The starting design was an antibody Fv modelled against BOLA2, a protein from flowering plants. The structures here were computed, so every effect on binding is a prediction rather than a measurement.

Target sequence: MGVTKEQVESSLTSKLKPSHLEVTDTSGGCGASFVVEIVSEQFEGKRLLERHRLVNAALEEEMKEIHALSIKKAITPEQWKQQQESVEPKSEA

Starting design: VH: QVQLVQSGGGVVQPGRSLKLSCLASGYDIEFHFYNWVKQRPGRGLEWIGRINMGLDILHYNQDFKDRFTISRDKSKNTLYLQMNSLRPEDTAVYYCARQYLLRLDDWGQGTLVTVSS VL: DIQMTQSPSTLSASVGDRVTITCKASENIGNSLSWYQQKPGKAPKLLIYGASKLHTGVPSRFSGSGSGTDFTLTISSLQPDDFATYYCGQALSSPVTFGQGTKVEVK

Co-folded model of the target and the binder:
Amino acid sequence: MGVTKEQVESSLTSKLKPSHLEVTDTSGGCGASFVVEIVSEQFEGKRLLERHRLVNAALEEEMKEIHALSIKKAITPEQWKQQQESVEPKSEA
Amino acid sequence: QVQLVQSGGGVVQPGRSLKLSCLASGYDIEFHFYNWVKQRPGRGLEWIGRINMGLDILHYNQDFKDRFTISRDKSKNTLYLQMNSLRPEDTAVYYCARQYLLRLDDWGQGTLVTVSS
Amino acid sequence: DIQMTQSPSTLSASVGDRVTITCKASENIGNSLSWYQQKPGKAPKLLIYGASKLHTGVPSRFSGSGSGTDFTLTISSLQPDDFATYYCGQALSSPVTFGQGTKVEVK
């Protein structure tokens, strides 16, 4: 048995306090591989590389069990707001 | 995605040691696991283990962990395979490969190690 | 450990033939199966991941199917560039394991 999606969510939430978080198990529920989208004020003023390092570090314990982590988004709430305003036809905008 | 350039092979006598290198270049190098894979002449692929470049977390095939050590130097974007107490059956091509999700998507060119008297 | 068993070990074929290679996993791996191509003196190359998805740059004559324990790689019309050895592999569970390989050679 691998790491649960809930464990990944819990660690990211406690350490990075995201305003939006999406974690996907890409191993069919086996807990071996995850993709993460995360929005956090803690990314403010940080380059993408440093943001990814923060995410990676937040999951260091889980990484002893998981085989892959891919960070699809690591953005600030301001960047998230800008994306919501410009990207898709908005039925909910 | 990444380019993997290998070095460090050669001909050595049984009982000796050898350290192989795998230099990674590209983007997001430190956020992936990198695998070492052995292929004996005319044989299939055998996994040795892997290391996460950024977190220095290791997973080993039990069959190799007594004599083989995986390490990395993050400042040089380089992975290493230290092979000790070499035997004739360690004669093989050794590959490094990046793991993306559940697949090995980028491979180095391979390094030949020959263990012979 | 998850054992991967390929069939056949060697396959003789001519250009234009439809080629089918099978891979059986000793445990259910869902769709977490990759296929690799290797030519003599060269590193393996990823062809297919997720059982059926083509890696970037792989010709559409390659296809993969299956889930659970039984998987198939198909080359719909063999080309000269396709004479090679093919491996299935899984990285879902540690240790990572590969099939023993299938050599596709000129008839």

Residues are numbered sequentially along each chain. Heavy-chain E30 formed a salt bridge with target R53, and heavy-chain F31, F33, L55 and I57 covered the target surface from L49 to H67, much of it helical. Heavy-chain R50 and the backbones of light-chain A91 and L92 hydrogen-bonded to target H67, while heavy-chain L102 and light-chain L92 lay against target S27. Each trial was compared with the best design so far, called the template.

The first trial changed heavy-chain N to T at position 52, where the asparagine only grazed target N56 and M63. Honestly, the mutant looked like a step backward in the prediction. It had no reliable pose, so the cause was uncertain, though threonine's early branch may have fitted this part of CDR-H2 poorly.

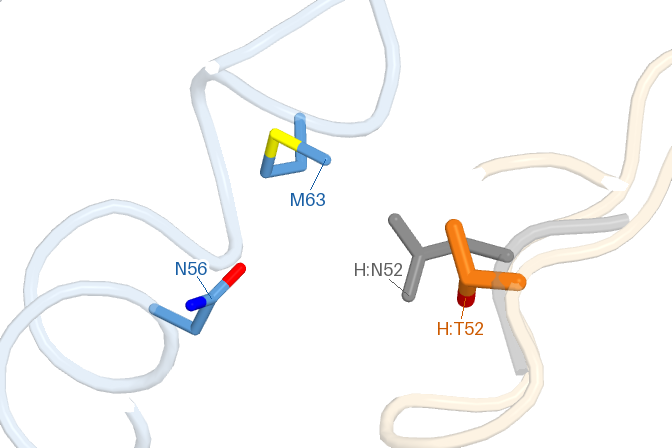
Heavy-chain N to T at position 52 beside target N56 and M63, with the old side chain gray, the new one orange and target residues blue. Each close-up shows one of several predicted models, with close polar atoms joined by dashes; the description keeps to bonds found in a majority of the models.

The second trial changed heavy-chain F to Y at position 33, in CDR-H1, where the ring rested on target M63 and H67. Due to this mutation, the predicted interaction was undermined. The model could not place the variant with confidence. Tyrosine adds only a hydroxyl, which may have lacked room or a hydrogen-bond partner.

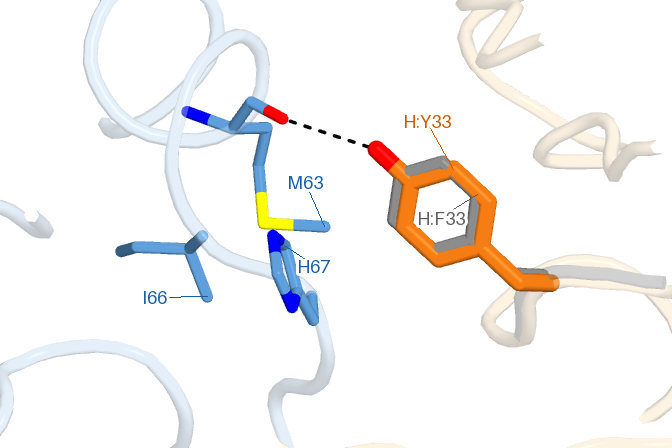
Heavy-chain F to Y at position 33, with target M63, I66 and H67.

The third trial combined heavy-chain N to Y at position 52 with light-chain G to N at position 30. The old asparagine skimmed target N56 and M63, and the glycine had no stable contact. This form of the binder was predicted to grip the target more tightly, and it became the template. Heavy-chain Y52 lay against both target residues and hydrogen-bonded to N56, while light-chain N30 bonded to the backbone of target S27. Around target H67, heavy-chain Q99 gained a hydrogen bond to the backbone, and heavy-chain R50 and light-chain A91 lost theirs. Both new side chains plausibly helped by spanning gaps, but their contributions could not be separated.

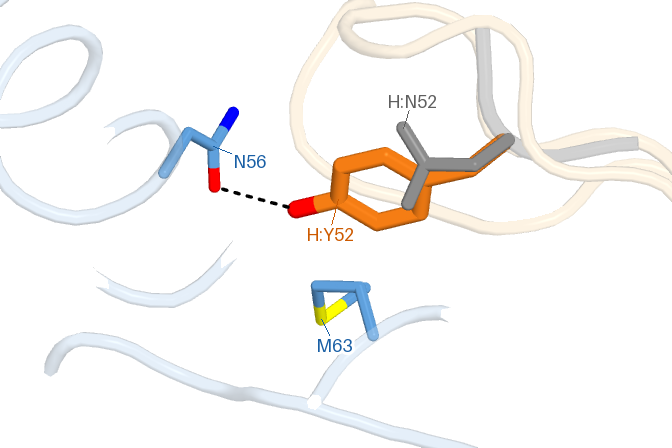
Heavy-chain N to Y at position 52, with target N56 and M63.

The fourth trial changed heavy-chain F to L at position 33, replacing the ring that met target M63 and H67. The variant was predicted to be strongly affinity-lowering and had no dependable pose. Together with the tyrosine result, this suggested that the site favored a flat, wholly nonpolar ring, and that hydrophobicity alone was not enough.

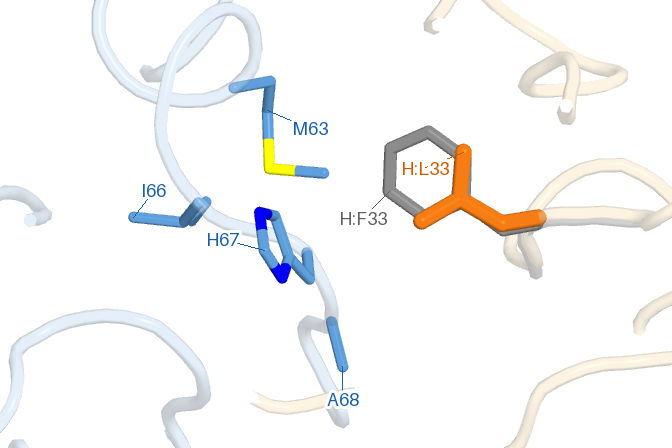
Heavy-chain F to L at position 33, with target M63, I66, H67 and A68.

The fifth trial paired heavy-chain F to Y at position 31 with light-chain L to S at position 92. The phenylalanine nestled among target L49, H52, R53 and N56. The leucine touched target S27 and C30, and its backbone bonded to H67. With these mutations, the complex was expected to form far less readily. No trustworthy pose emerged. Burying a hydroxyl or giving up leucine's nonpolar surface could each have been costly, and the trial did not tell them apart.

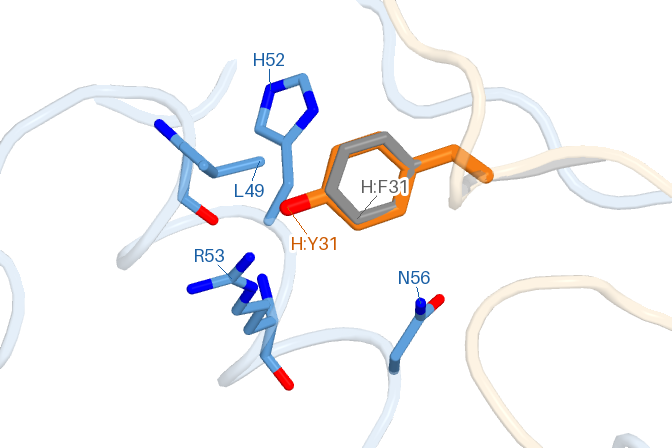
Heavy-chain F to Y at position 31, overlaid on the template's pose, with target L49, H52, R53 and N56.

The sixth trial changed heavy-chain D to N at position 56, a CDR-H2 residue with no lasting target contact. The mutant looked like an improvement in the model and became the template. The asparagine made no steady contact either, and heavy-chain E30 stopped packing against target R53, though their salt bridge remained. The contacts did not explain the gain. Removing a negative charge from a loop facing target E60 may have eased repulsion.

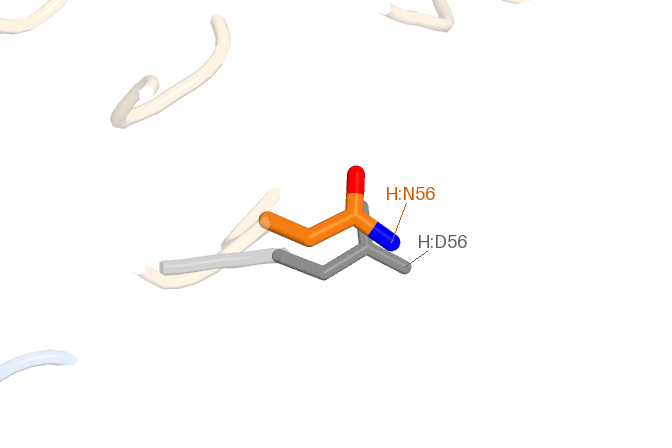
Heavy-chain D to N at position 56, with no target residue near enough to draw.

The seventh trial changed heavy-chain D to E at position 105, in CDR-H3, where the aspartate did not engage the target. The predicted interaction was essentially undisturbed, and the template was kept. Glutamate preserved the charge and also stayed out of contact, which probably left little to change.

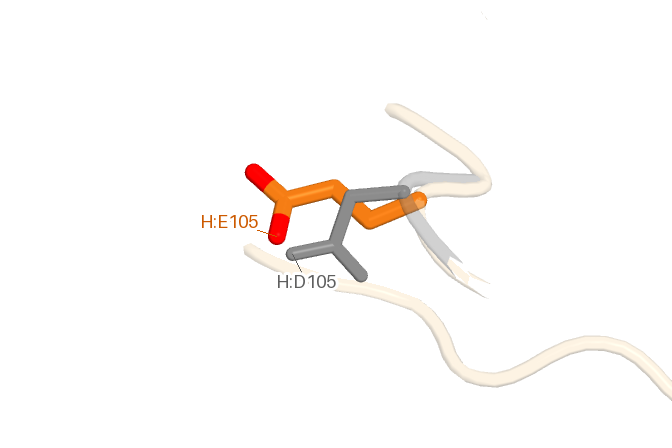
Heavy-chain D to E at position 105, with no target residue near enough to draw.

The eighth trial changed heavy-chain L to G at position 101. This CDR-H3 leucine brushed target T26, S33, F34, V35, H67, A68 and S70. The glycine form was predicted to grip the target about as tightly, and it was not carried forward. Glycine grazed only target H67 and A68, while heavy-chain R50 regained its hydrogen bond to H67. The leucine's glancing contacts may have been worth little, or the restored bond may have offset their loss.

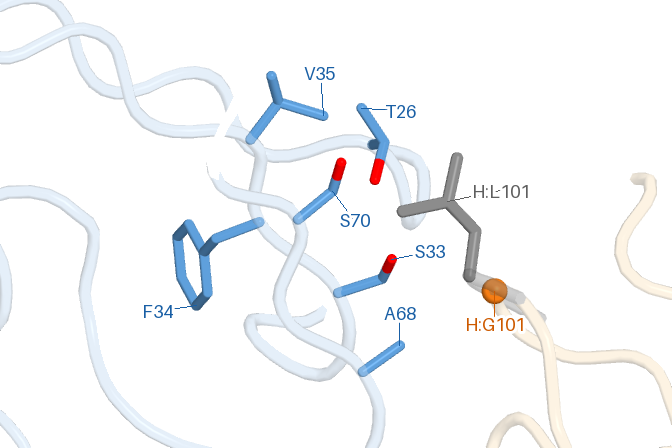
Heavy-chain L to G at position 101, with target T26, S33, F34, V35, A68 and S70.

The ninth trial combined heavy-chain F to L at position 33 with heavy-chain L to K at position 102. The phenylalanine sat on target M63 and H67, and the leucine on target S27 and S33. The model marked the variant as strongly affinity-lowering and found no convincing pose. The mutation at position 33 had already caused a large predicted loss alone, so little could be learned about the lysine.

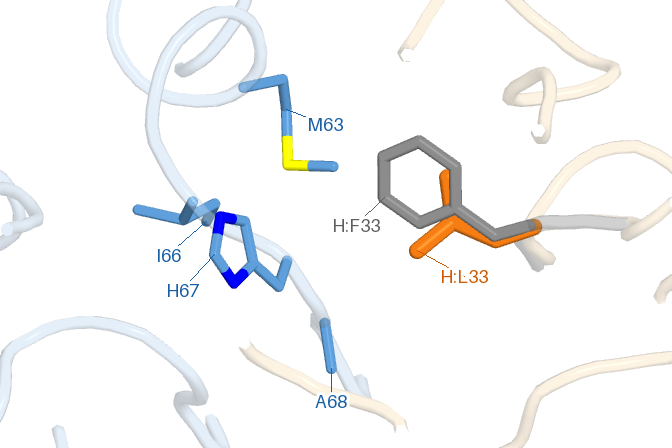
Heavy-chain F to L at position 33, overlaid on the template's pose, with target M63, I66, H67 and A68.

The tenth trial changed heavy-chain L to T at position 55, where the CDR-H2 leucine lay across target N56, E60 and M63. With threonine there, the complex was expected to form much less readily, and its arrangement was uncertain. Being shorter and more polar, threonine probably could not cover the same stretch of helix.

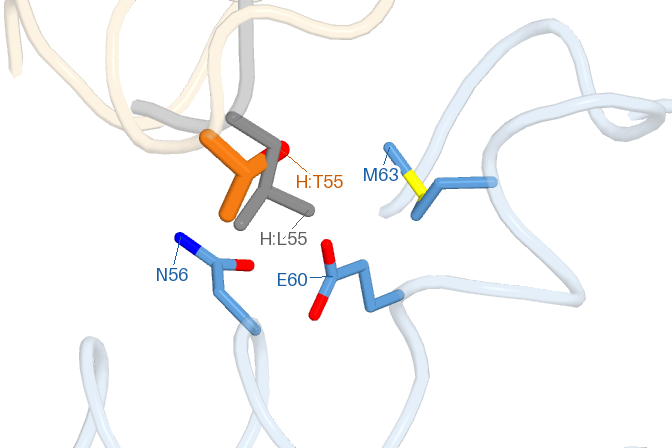
Heavy-chain L to T at position 55, with target N56, E60 and M63.

The eleventh trial changed L to V at both heavy-chain position 55 and light-chain position 92. The first leucine contacted target N56, E60 and M63, and the second met S27 and C30, with a backbone bond to H67. The double mutant looked like a long step backward in the prediction, with no credible pose. Valine is nonpolar but shorter and branches nearer the backbone, so lost reach at either site could have been responsible.

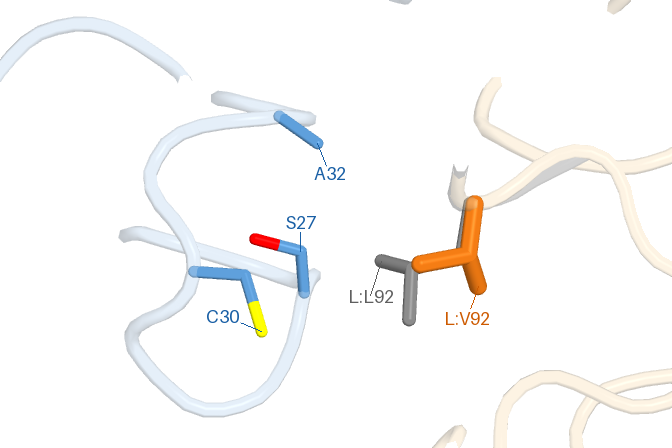
Light-chain L to V at position 92, overlaid on the template's pose, with target S27, C30 and A32.

The twelfth trial changed heavy-chain I to W at position 57, in CDR-H2, where isoleucine leaned on target M63 and K64. Due to this mutation, the predicted interaction was severely undermined. The variant could not be positioned reliably, perhaps because the bulky indole crowded the target helix.

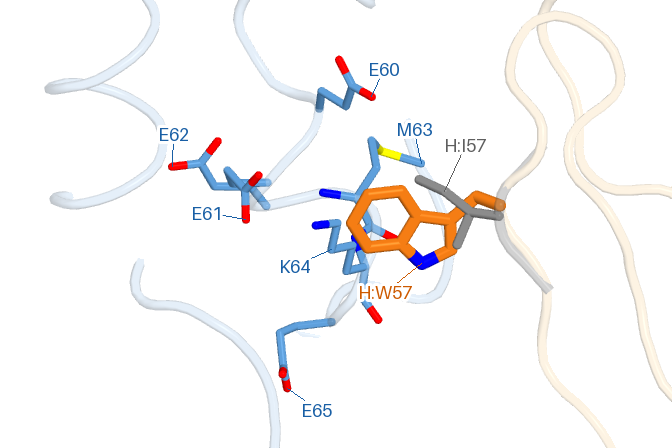
Heavy-chain I to W at position 57, overlaid on the template's pose, with target residues E60 through E65.

The thirteenth trial changed heavy-chain L to V at position 102, which touched target S27 and S33. The valine form was predicted to grip the target far less tightly and lacked a well-defined pose. The shorter side chain may have fallen short of the target or altered the shape of CDR-H3.

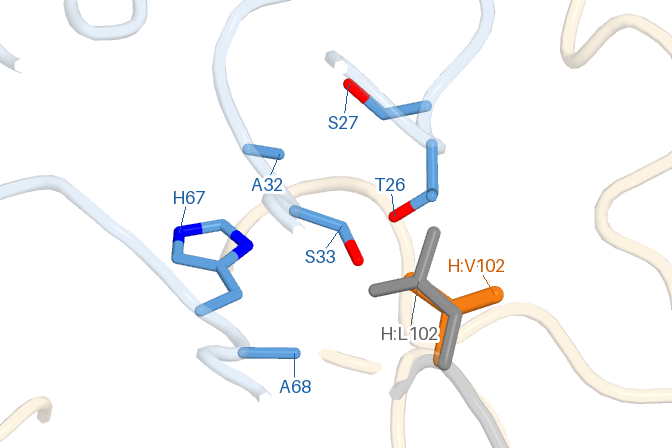
Heavy-chain L to V at position 102, with target T26, S27, A32, S33, H67 and A68.

The fourteenth trial changed heavy-chain L to S at position 55, again replacing the leucine over target N56, E60 and M63. The variant was predicted to be strongly affinity-lowering, and its pose was unresolved. Like threonine, serine probably offered too little nonpolar surface to meet the methionine and its neighbors.

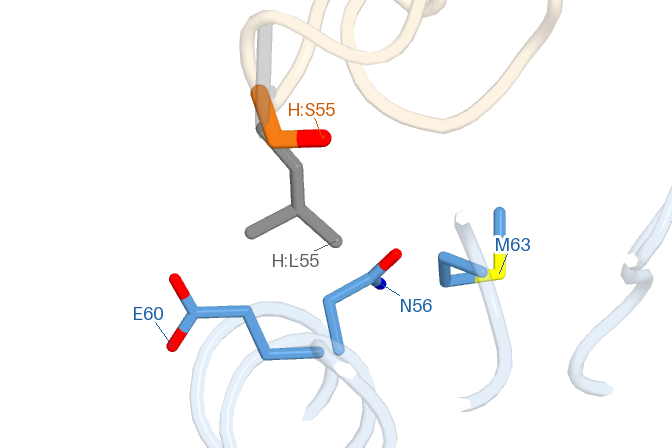
Heavy-chain L to S at position 55, with target N56, E60 and M63.

The fifteenth trial made two light-chain mutations in CDR-L3, A to L at position 91 and V to A at position 96. The alanine only skimmed target H67, and the valine had no steady contact. With this pair, the complex was expected to form more readily, and the variant became the template. Light-chain L91 still just grazed H67 and A96 stayed out of contact, so the interface offered no explanation. Packing within the antibody may have improved, but neither mutation was tested alone.

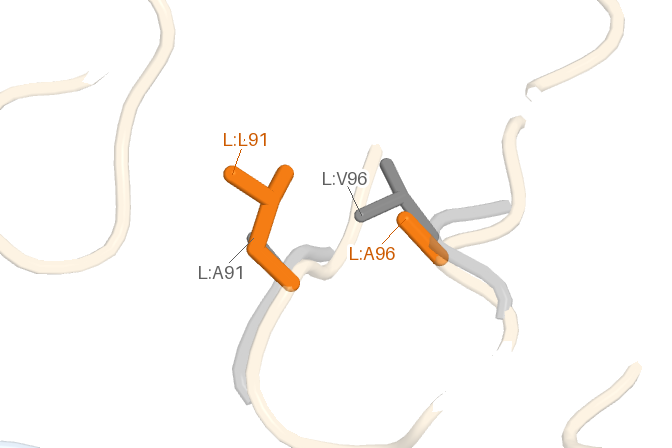
Light-chain A to L at position 91 and V to A at position 96, with no target residue near enough to draw.

The sixteenth trial changed heavy-chain M to F at position 53, which had no consistent contact with the target. The mutant looked like a gain in the model and became the template. Phenylalanine formed no steady target contact either, leaving the cause open. Its more rigid side chain may have steadied CDR-H2 between heavy-chain Y52 and L55.

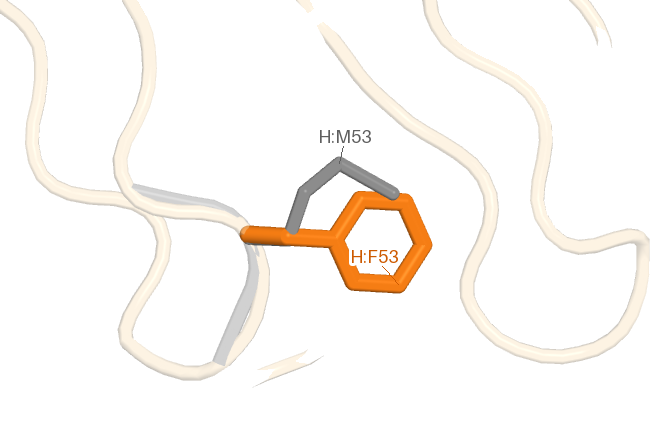
Heavy-chain M to F at position 53, with no target residue near enough to draw.

The seventeenth trial changed heavy-chain L to Q at position 55, where leucine still spanned target N56, E60 and M63. Due to this mutation, the predicted interaction was greatly weakened. Glutamine touched target N56 and hydrogen-bonded to its backbone but no longer packed against E60 or M63, and heavy-chain L102 lost a contact with target A68. The new bond apparently did not repay the lost packing. Across the variants at position 55, leucine's combination of reach and nonpolar character seemed to matter.

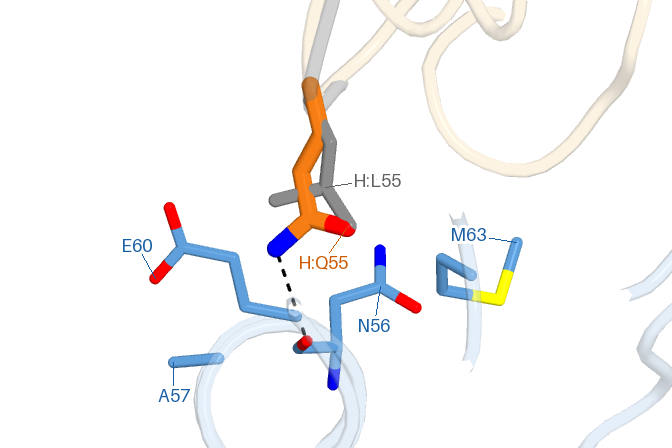
Heavy-chain L to Q at position 55, with target N56, A57, E60 and M63.

The best design overall came from the sixteenth trial. It carried heavy-chain Y52, F53 and N56 with light-chain N30, L91 and A96, and it was predicted to bind far better than the starting design, with a confidently modelled interface.

Final design: VH: QVQLVQSGGGVVQPGRSLKLSCLASGYDIEFHFYNWVKQRPGRGLEWIGRIYFGLNILHYNQDFKDRFTISRDKSKNTLYLQMNSLRPEDTAVYYCARQYLLRLDDWGQGTLVTVSS VL: DIQMTQSPSTLSASVGDRVTITCKASENINNSLSWYQQKPGKAPKLLIYGASKLHTGVPSRFSGSGSGTDFTLTISSLQPDDFATYYCGQLLSSPATFGQGTKVEVK

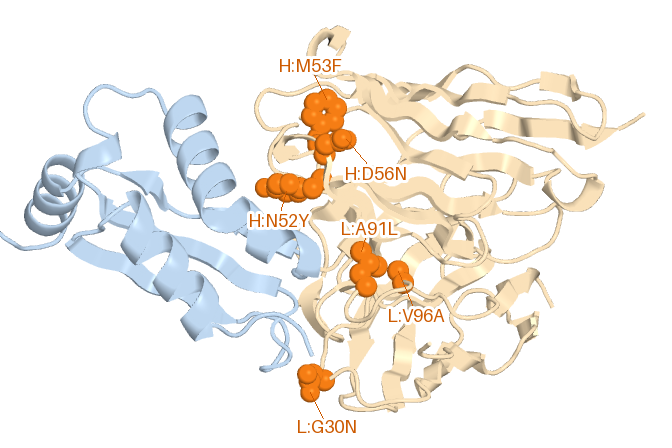
The whole final complex, with the target pale blue, the binder pale orange and side chains that differ from the start shown as orange spheres.

For this target, the predictions favored a nonpolar cover over the helical surface, especially around target M63. That meant phenylalanine at heavy-chain position 33, leucine at 55 and the compact isoleucine at 57, with heavy-chain F31 against target L49, H52, R53 and N56. On the target's strands and nearby loops, they favored keeping heavy-chain L102 against S33 and A68 and light-chain L92 against S27 and C30. The evidence for heavy-chain F31 and light-chain L92 came only from paired mutations.

The favored design added polar links around this cover: heavy-chain E30 to target R53, heavy-chain Y52 to target N56, heavy-chain Y100 to target S70, and heavy-chain H59, heavy-chain Q99 and light-chain N30 to the target backbone at K64, H67 and S27, respectively. The predictions also favored some changes without steady target contact, namely heavy-chain F53 and N56 and the light-chain pair L91 and A96, and they tolerated the substitutions tried at heavy-chain positions 101 and 105. In the heavy chain, they argued against threonine at 52, tyrosine or leucine at 33, tryptophan at 57, valine at 102, and shorter or polar side chains at 55, even one that gained a hydrogen bond.